Changing an antibody Fv against SarX, round by round

The target is the HTH-type transcriptional regulator SarX from Staphylococcus aureus: MNTEKLETLLGFYKQYKALSEYIDKKYKLSLNDLAVLDLTMKHCKDEKVLMQSFLKTAMDELDLSRTKLLVSIRRLIEKERLSKVRSSKDERKIYIYLNNDDISKFNALFEDVEQFLNI

The starting Fv, numbered sequentially along each chain, is: VH: QVQLVQSGAEVKKPGASVKVSCKASGYTFLSYHIHWVRQAPGQGLEWMGRINLVFNIPKYAPRLQDRVTMTRDTSTSTVYMELSSLRSEDTAVYYCAREYFFPIGEGGAMDYWGQGTTVTVSS VL: DVVMTQSPLSLPVTLGQPASISCKSSQSEDEYFGNYRLNWFQQRPGQSPRRLIYKASDRASGVPDRFSGSGSGTDFTLKISRVEAEDVGVYYCMQYFRWPDTFGQGTRLEIK

Here is the predicted structure of the unmutated complex.
């Protein structure tokens, strides 16, 4: 492997480790939480989405287990970065969505991440 | 030894464009971003923008973004800054400076600077 | 944009005496891991800028130990414990904790 390419790859590796530590200390979030939150902005910004439908999409796109995704979703809701509501027609159905405050927090968080990554 | 060697002085008329080069040597070119900073006569430093050399992605100061373009040539380890629609106010010394792309807090920004390129815009 | 305000803008100093330059930012940087994204630069007459301090307090390689940086939040200080003739020039602080990067106006240090 070219020494320059290996140095670049190791630089990215160090970047991701540093980001993980930074996000954990500042926000008490994991990198998985960031990935899940980004996916919610992509799929849940304009309307509420069934939790089960979101989980299926997230398992496919993020290659994460259902258990890891549920941990992330619960943490994001607990930290008021993602919202949920029960269906009025069928209380067994839970929808997730982003309210205006959630979107504002998303923008602030990802601006901080972008600056930290120095990309 | 780390070096950033810039192209020579330029004299331009208003409305023209200028393209300044910055050739890097003595280090791993792709491991660093390149910043451009200018200094009008008797004035302070003004940040113009930065280019990420791995992804070839520039970020420009908002007040210049419509007129500045930054590019790179990996085969020659050279970065270019082009400023269009030149005005007399663009008369300045233009510097390139490197920054390790690794996350903030390791080594900091702009540890080595080029020698500067004088650009004079006059009628 | 984050505004960096330096004071004084002109600093006449007697040779061998201390000098102190203030840099204040219009927005506070949230300190995490003890890392401040603030640099100090020196520009001697007719030369390119040279980095003196990074992370607000770490001296760059080859910088004499008479130069020191300190501060946190919005208030940062560059100190020279004993000014020498070679220290004549303009000193700039720069922040890079928020887009876009910005410099202070500069402090001209002269021997009186």
């Amino acid at each position: 492997m070219n020494t320059e390419k290996l140095e670049t790859l190791l630089g990215f590796y160090k970047q991701y480790k540093a980001l993980s530590e930074y996000i954990d200390k500042k926000y008490k979030l994991s990198l998985n939480d960031l990935a899940v939150l980004d996916l919610t902005m992509k799929h849940c910004k304009d309307e509420k989405v069934l939790m089960q439908s979101f989980l299926k999409t997230a398992m496919d796109e993020l290659d994460l287990s259902r258990t890891k995704l549920l941990v992330s979703i619960r943490r994001l809701i607990e930290k008021e970065r993602l919202s949920k509501v029960r269906s009025s027609k069928d209380e067994r159905k839970i929808y997730i969505y982003l309210n205006n405050d959630d979107i504002s927090k998303f923008n602030a968080l990802f601006e901080d991440v972008e600056q930290f990554l120095n990309i | 030894q780390v070096q950033l060697v810039q192209s020579g002085a330029e004299v331009k008329k208003p409305g023209a464009s200028v393209k300044v080069s910055c050739k890097a040597s003595g280090y791993t070119f792709l491991s660093y971003h390149i910043h451009w900073v200018r200094q009008a006569p008797g004035q302070g430093l003004e940040w113009m923008g930065r280019i990420n050399l791995v992804f070839n992605i520039p970020k420009y100061a908002p007040r210049l973004q419509d007129r500045v373009t930054m590019t790179r040539d990996t085969s020659t380890s050279t970065v270019y800054m082009e400023l269009s629609s030149l005005r007399s106010e663009d008369t300045a010394v233009y510097y390139c400076a490197r920054e390790y792309f690794f996350p903030i807090g390791e080594g900091g920004a702009m540890d080595y600077w080029g020698q500067g390129t004088t650009v004079t815009v006059s009628s | 944009d984050v505004v960096m305000t330096q004071s004084p803008l002109s600093l006449p100093v007697t040779l061998g005496q201390p000098a102190s330059i203030s840099c204040k930012s219009s927005q506070s940087e949230d300190e995490y891991f003890g890392n401040y994204r603030l640099n100090w630069f020196q520009q001697r007459p007719g030369q390119s800028p040279r980095r003196l301090i990074y992370k607000a307090s770490d001296r760059a390689s080859g910088v004499p130990d008479r130069f020191s940086g300190s501060g946190s939040g919005t208030d940062f200080t560059l100190k020279i414990s004993r000014v020498e003739a070679e220290d004549v020039g303009v000193y700039y602080c720069m922040q890079y904790f928020r887009w876009p990067d910005t410099f202070g106006q500069g402090t001209r240090l002269e021997i009186k």

Every structure and outcome here comes from computational prediction, not from an assay.

Round 1 makes VH H33T in CDR-H1 and VH K59R in CDR-H2. The starting Fv cannot be placed reliably on SarX, so neither old residue has assignable contacts. Predicted binding is essentially unchanged, and the start remains the parent sequence. A smaller polar residue and a different positive side chain leave the placement uncertain.

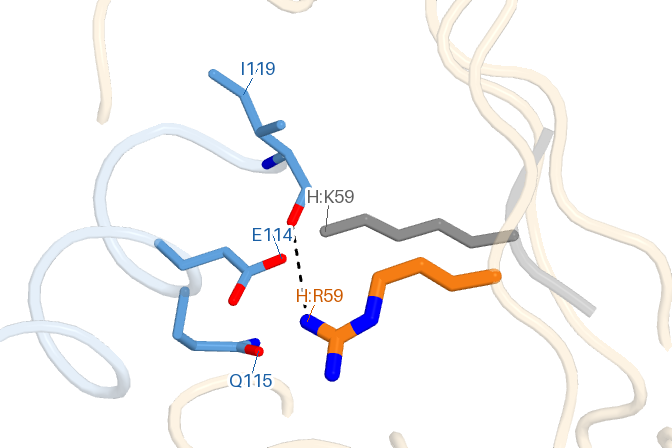
VH K59R with SarX Glu114, Gln115 and Ile119, showing the old side chain in gray, the new in orange and target residues in blue. Only one of the repeated predictions is pictured each time, with dashes for its possible hydrogen bonds; the text follows the consensus of the predictions, so the two can differ.

Round 2 combines VH H33G with F101H and I104Q in CDR-H3, again at positions without known partners. The changes are computed to be neutral and are not kept. Removing a ring and making two hydrophobic positions polar yields no dependable pose.

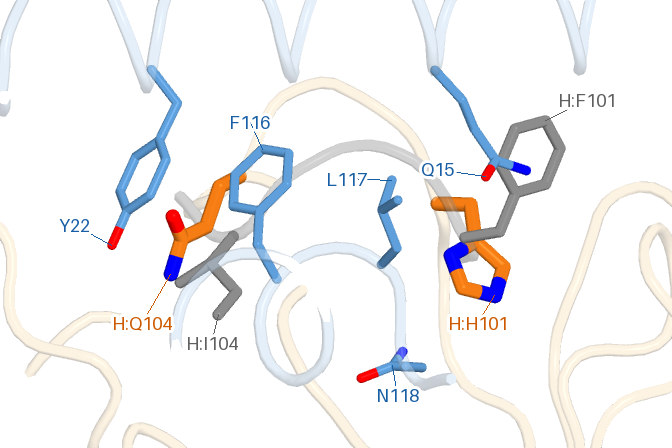
VH F101H and I104Q with SarX Gln15, Tyr22 and Phe116 to Asn118, the old binder overlaid on the new pose.

Round 3 removes two CDR-H2 positive charges through VH R50S and K59I, and adds a hydroxyl to CDR-L1 through VL F33Y. The variant is a poorer predicted binder and is dropped. With no reliable pose, contacts cannot explain why.

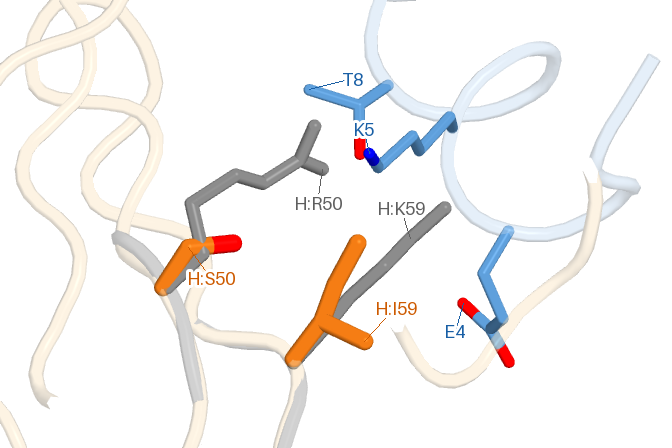
VH K59I and R50S with SarX Glu4, Lys5 and Thr8, the old binder overlaid on the new pose.

Round 4 tries VH R50L, Y100T and F102Y, removing a charge from CDR-H2 and altering two CDR-H3 aromatics. Predicted binding stays about level, the placement is still unresolved, and the parent sequence stands.

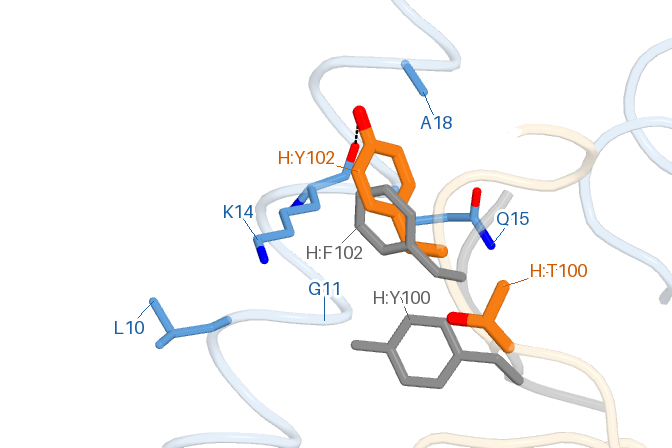
VH F102Y and Y100T with SarX Leu10, Gly11, Lys14, Gln15 and Ala18.

In round 5, VH F55L in CDR-H2 and VH F101L each trade a phenylalanine for leucine. The pair is computed to be unfavorable and is discarded. Leucine offers less surface than the ring, but there are no trustworthy contacts to support that explanation.

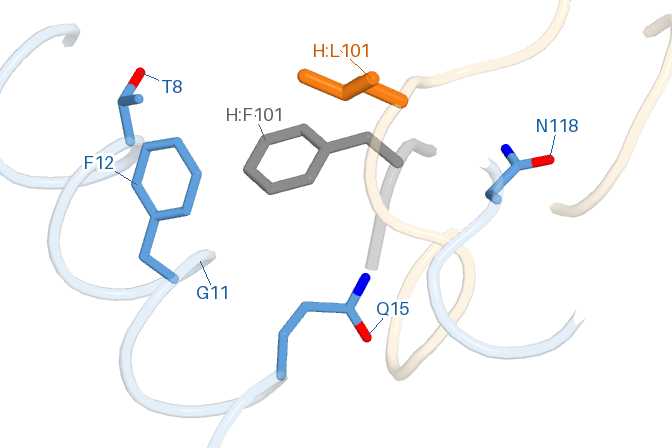
VH F101L with SarX Thr8, Gly11, Phe12, Gln15 and Asn118.

Round 6 adds a hydroxyl with VH F55Y and removes a charged CDR-L3 side chain with VL R98G. This is predicted to impair binding, so neither is kept. The pose remains uncertain, as does the cause.

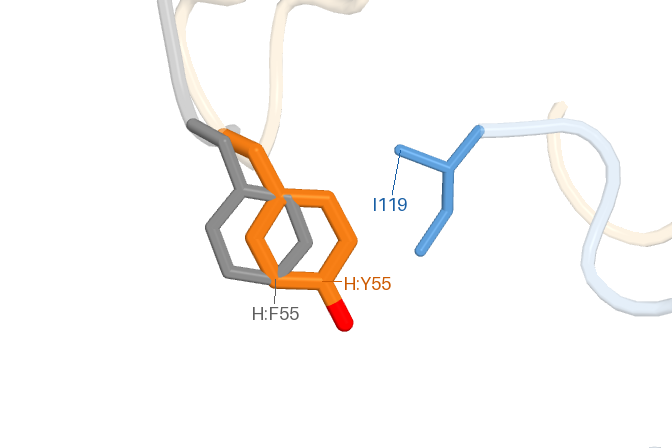
VH F55Y with SarX Ile119, the old binder overlaid on the new pose.

Round 7 puts an arginine into CDR-H1 with VH L30R and takes one out of CDR-H2 with VH R50N. The result, a poorer predicted binder with no settled pose, is set aside. Losing VH Arg50 is not a sufficient explanation, since round 4 loses it at no net cost.

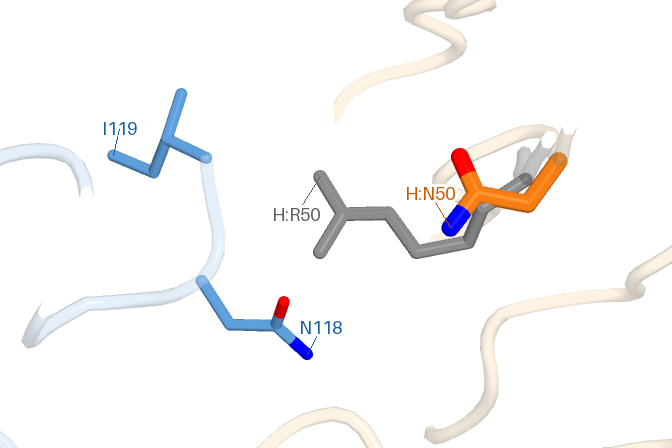
VH R50N with SarX Asn118 and Ile119.

Round 8 shortens three side chains through VH I104V and, in CDR-L3, VL R98K and W99L. The computed effect is negligible. The Fv still has no clear position on SarX, and the parent sequence is retained.

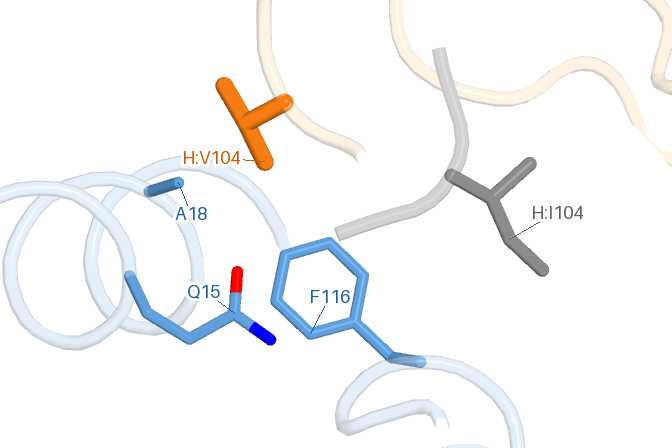
VH I104V with SarX Gln15, Ala18 and Phe116, the old binder overlaid on the new pose.

Round 9 joins VH I104N to VL D30E and R37F, which lengthen an acid and replace a positive charge with a ring in CDR-L1. The set is computed to be unfavorable and is dropped, with no reliable structure to show why.

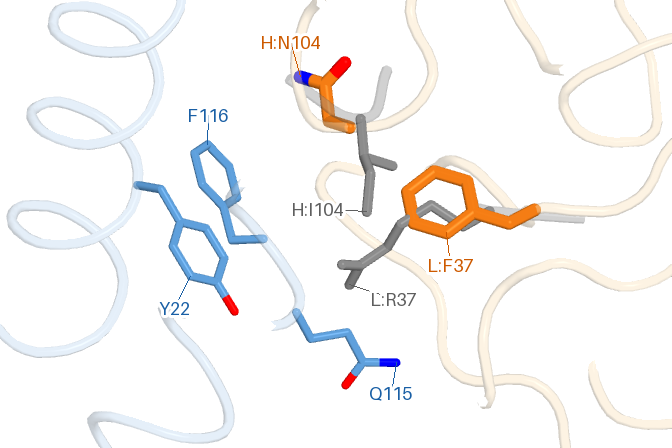
VH I104N and VL R37F with SarX Tyr22, Gln115 and Phe116.

Round 10 replaces three large side chains with small polar or acidic ones: VH F102D, VL R37S and, in CDR-L3, VL F97T. Together they are predicted to impair binding and are not carried forward. Lost surface could matter, though the pose is too uncertain to tell.

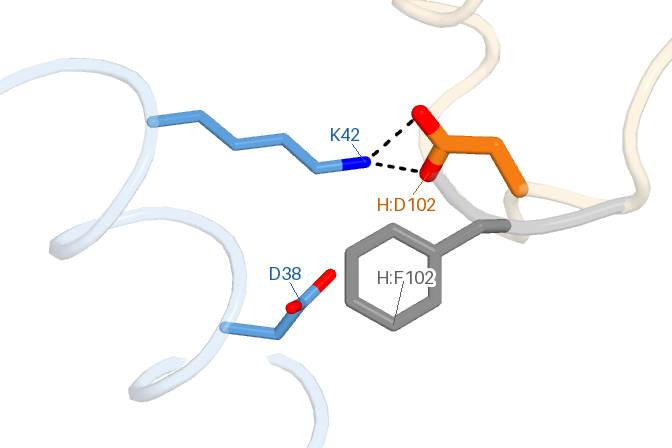
VH F102D with SarX Asp38 and Lys42, the old binder overlaid on the new pose.

Round 11 makes VH G105I in CDR-H3 and VL Y96S in CDR-L3, where neither old residue has a defined partner. The variant is a better predicted binder and becomes the parent sequence. Contacts can now be read: VH Ile105 rests against Gly11 and Lys14 on a SarX helix, and the backbone of VL Ser96 hydrogen-bonds to SarX Gln115. A helical glycine leaves room for a neighboring side chain, and lysine has a long hydrocarbon stem, so isoleucine plausibly suits this patch. The two changes arrive together, however, and their effects cannot be separated.

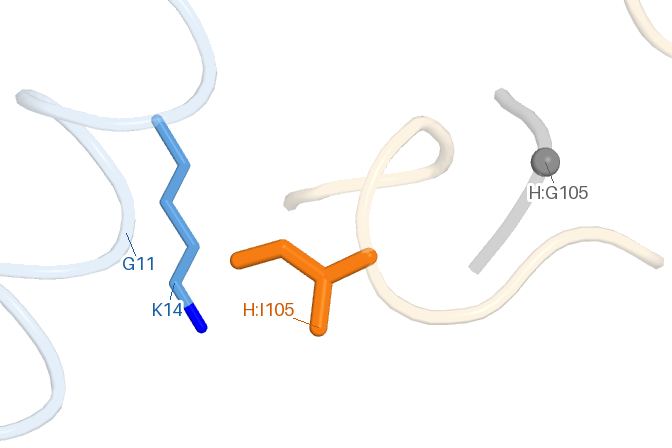
VH G105I with SarX Gly11 and Lys14, the old binder overlaid on the new pose.

Round 12 makes VH P103S, VH E106Y and VL R98K. Beforehand, VH Pro103 lies against SarX Asn118, VH Glu106 has no lasting contact, and VL Arg98 grazes SarX Gln115. The changes are predicted to improve binding, and all three enter the parent sequence. VH Ser103 hydrogen-bonds to SarX Asn118, VH Tyr106 brushes SarX Gly11 and Lys14, and VL Lys98 keeps the faint contact of the arginine. Nearby, VH Phe102 gains packing with SarX Thr8 and VH Ile105 with SarX Gln15, while VH Ile104 exchanges SarX Ala18 for Leu117. A hydroxyl suits the asparagine amide, but the gain may equally reflect CDR-H3 settling better as a whole.

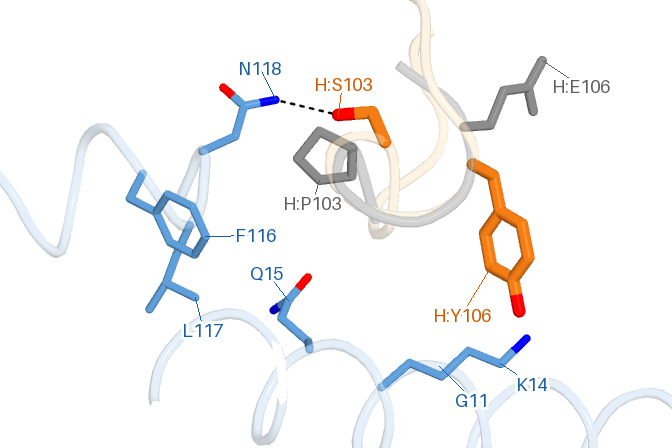
VH P103S and E106Y with SarX Gly11, Lys14, Gln15 and Phe116 to Asn118.

Round 13 tries VH E99N and VL K98T. VH Glu99, in CDR-H3, hydrogen-bonds to SarX Asn118, whereas VL Lys98 only skims SarX Gln115. The pair is computed to be strongly unfavorable and is discarded. VH Asn99 hardly reaches Asn118, and VL Thr98 has no persistent partner. VH His33 and Arg50 each lose a hydrogen bond to that same SarX asparagine, and new contacts, including a salt bridge from VL Glu31 to SarX Lys25, do not compensate. The likeliest reading is that the length and charge of glutamate organize a polar network around the target's tail, although the VL change may contribute.

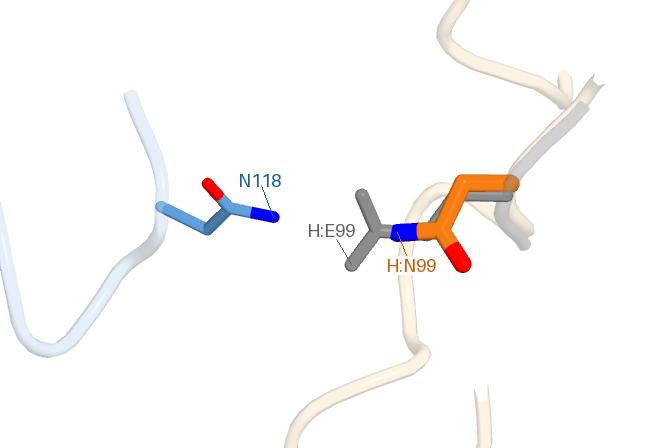
VH E99N with SarX Asn118.

Round 14 makes VH S31L, H33Q and I104V. VH Ser31, in CDR-H1, has no regular contact, VH His33 hydrogen-bonds to the backbone of SarX Asn118, and VH Ile104 sits against SarX Gln15, Phe116 and Leu117. The variant is a slightly better predicted binder and becomes the parent sequence. VH Leu31 reaches SarX Thr8, VH Gln33 preserves the backbone bond, and VH Val104 keeps SarX Gln15 and Phe116. VH Phe55 and Phe101 now meet SarX Ile119, while VH Arg50 gives up its bonds to Asn118. Added nonpolar packing, partly offset by lost hydrogen bonding, could account for the small gain.

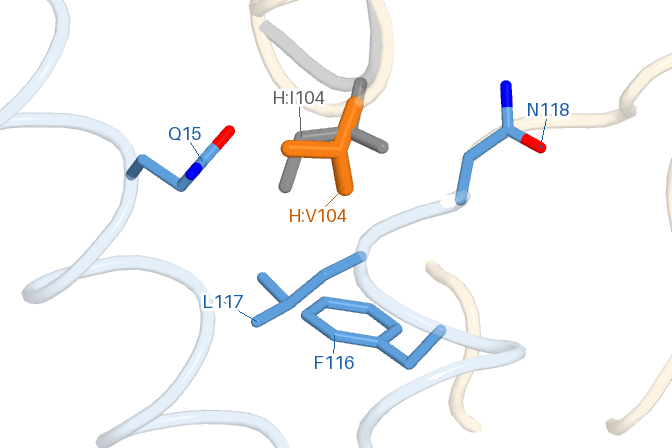
VH I104V with SarX Gln15, Phe116, Leu117 and Asn118.

Round 15 introduces VH L31H and I105E, replacing the leucine on SarX Thr8 and the isoleucine on SarX Lys14 and Gln15. Predicted binding is about the same, and the parent sequence stays. VH His31 hydrogen-bonds to Thr8, while VH Glu105 lies near the like-charged SarX Glu21. The bonds from VH Thr28 to SarX Glu4 and from VH Ser103 to SarX Asn118 disappear, but VH Val54 and Phe55 gain SarX Phe12, and VH Leu30 gains SarX Met1. This new packing may balance the losses and the repulsion.

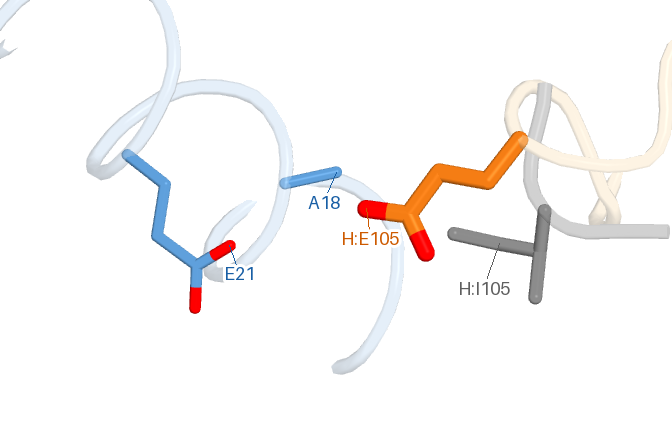
VH I105E with SarX Ala18 and Glu21, the old binder overlaid on the new pose.

Round 16 combines VH V104P with VL K98R and W99L. The valine contacts SarX Gln15 and Phe116, and both VL residues lightly touch SarX Gln115. The result is a far poorer predicted binder and is dropped. VH Pro104 keeps the valine's partners and adds SarX Ala18, VL Arg98 hydrogen-bonds to Gln115, and VL Leu99 makes no stable contact. Yet the pose shifts: VH Thr28 moves from SarX Glu4 to Glu7, VH Ser103 loses its bond to SarX Asn118, and VH Ile105 leaves SarX Lys14. Proline restricts the backbone and may distort CDR-H3, though it is not tested alone. Added contacts at the changed positions can hide costs elsewhere.

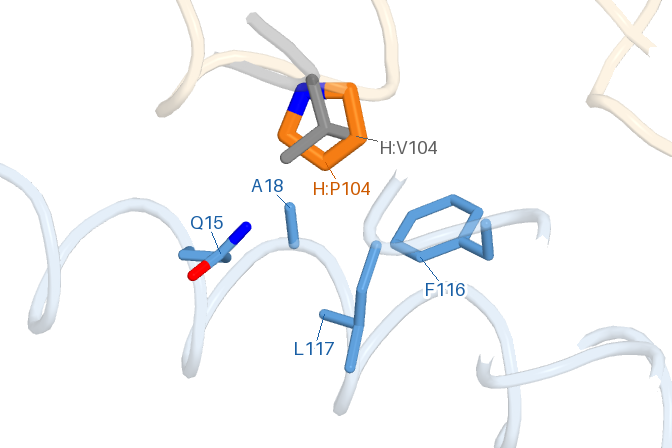
VH V104P with SarX Gln15, Ala18, Phe116 and Leu117.

Round 17 makes VH F55L, VH S103G and VL W99L. The old residues respectively lean on SarX Ile119, hydrogen-bond to SarX Asn118 and graze SarX Gln115. The set is computed to be neutral and is not adopted. Both leucines keep the old contacts, while VH Gly103 has no lasting partner. VH Arg50 switches from the SarX Ile119 backbone to Asn118, and VH Val104 also turns to Asn118, leaving SarX Gln15 and Phe116. The serine's bond thus appears replaceable when other residues engage the asparagine.

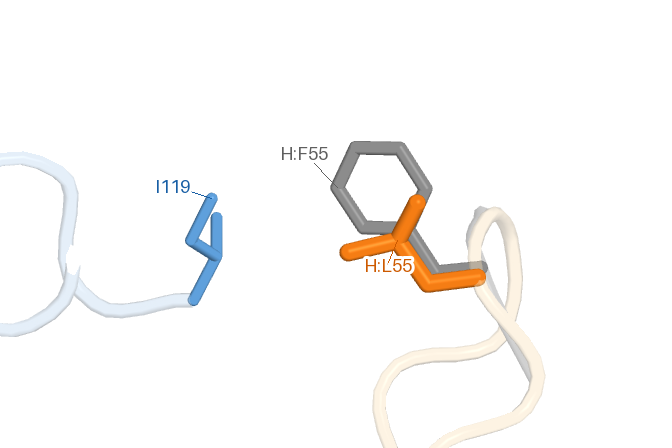
VH F55L with SarX Ile119.

Round 18 pairs VH F55L with VH Y106D. The phenylalanine lies against SarX Ile119, and the tyrosine just reaches SarX Gly11 and Lys14. These changes are predicted to impair binding, so the parent sequence stands. VH Leu55 only brushes Ile119, and VH Asp106 only brushes Lys14. VH Val104 trades SarX Gln15 for Leu117, and new hydrogen bonds from VH Lys59 and VL Ser96 do not make up the difference. Since F55L is tolerated in round 17, suspicion falls on the aspartate, which forms no salt bridge. That fits round 12, where an acid leaves this position, but neither round isolates the effect.

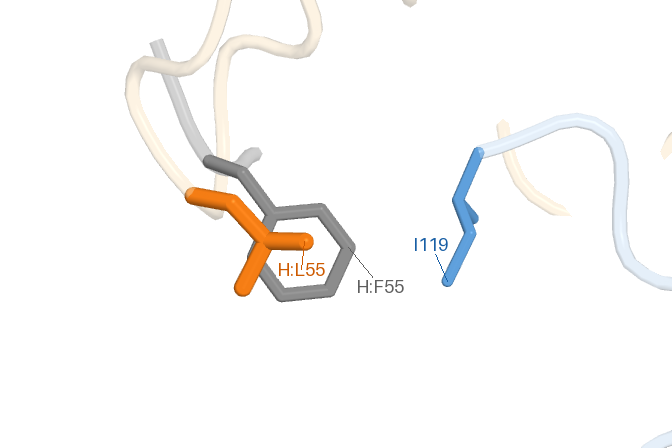
VH F55L with SarX Ile119.

Round 19 tries VH R50L, S103L and I105V. The arginine hydrogen-bonds to the SarX Ile119 backbone, the serine to SarX Asn118, and the isoleucine covers SarX Lys14 and Gln15. The combination is computed to be unfavorable and is not kept. VH Leu50 has no consistent contact, VH Leu103 touches Asn118 without a hydrogen bond, and VH Val105 retains only Lys14. VH Gln33 and Phe55 also lose their hold on the SarX tail. Leucine side chains cannot hydrogen-bond, so removing two polar partners of the tail at once is a plausible cause.

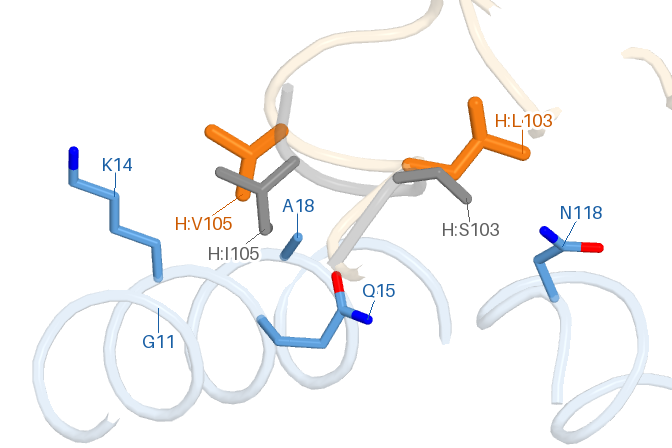
VH I105V and S103L with SarX Gly11, Lys14, Gln15, Ala18 and Asn118.

The best design is the parent sequence from round 14, carrying VH S31L, H33Q, P103S, I104V, G105I and E106Y with VL Y96S and R98K. It is a far better predicted binder than the start, and its interface is modelled with moderate confidence.

Its sequence is: VH: QVQLVQSGAEVKKPGASVKVSCKASGYTFLLYQIHWVRQAPGQGLEWMGRINLVFNIPKYAPRLQDRVTMTRDTSTSTVYMELSSLRSEDTAVYYCAREYFFSVIYGGAMDYWGQGTTVTVSS VL: DVVMTQSPLSLPVTLGQPASISCKSSQSEDEYFGNYRLNWFQQRPGQSPRRLIYKASDRASGVPDRFSGSGSGTDFTLKISRVEAEDVGVYYCMQSFKWPDTFGQGTRLEIK

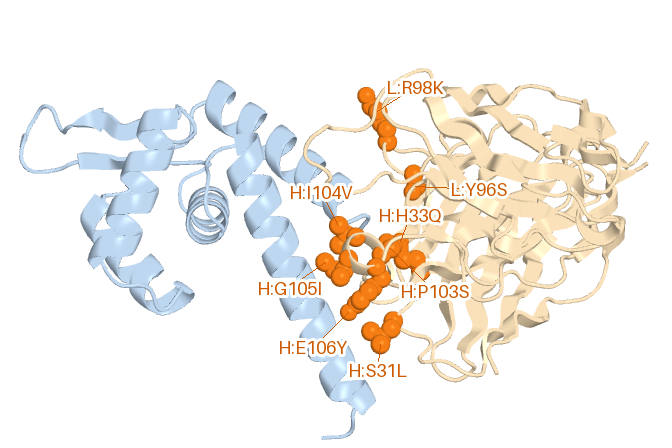
The whole final complex, with SarX in pale blue, the Fv in pale orange and side chains that differ from the start as orange spheres.

The predictions favor a binder that surrounds the SarX tail with polar groups and nonpolar packing. VH Gln33, Glu99 and Ser103 hydrogen-bond to SarX Asn118, VH Arg50 bonds to the backbone of SarX Ile119, and the rings of VH Phe55 and Phe101 lie against that isoleucine. Along the SarX helix from Thr8 to Gln15, they favor hydrophobic side chains at VH 31, 101, 102, 104 and 105, with VH Thr28 bonding to SarX Glu4, although polar replacements at VH 31 and 105 are tolerated together.

In the modelled VL interface, the aromatic VL Tyr32 and Phe33 meet SarX Tyr22, and VL Asp30 forms a salt bridge with SarX Lys26 despite lying near SarX Asp112. VL Arg37 bonds to the backbone of SarX Gln115 and Phe116, and the backbone of VL Phe97 bonds to Gln115.

The predictions argue against shortening and neutralizing VH Glu99, placing proline at VH 104 or an acid at VH 106, and replacing several polar partners of the tail with leucine. Because every round combines changes, each of these preferences remains an inference.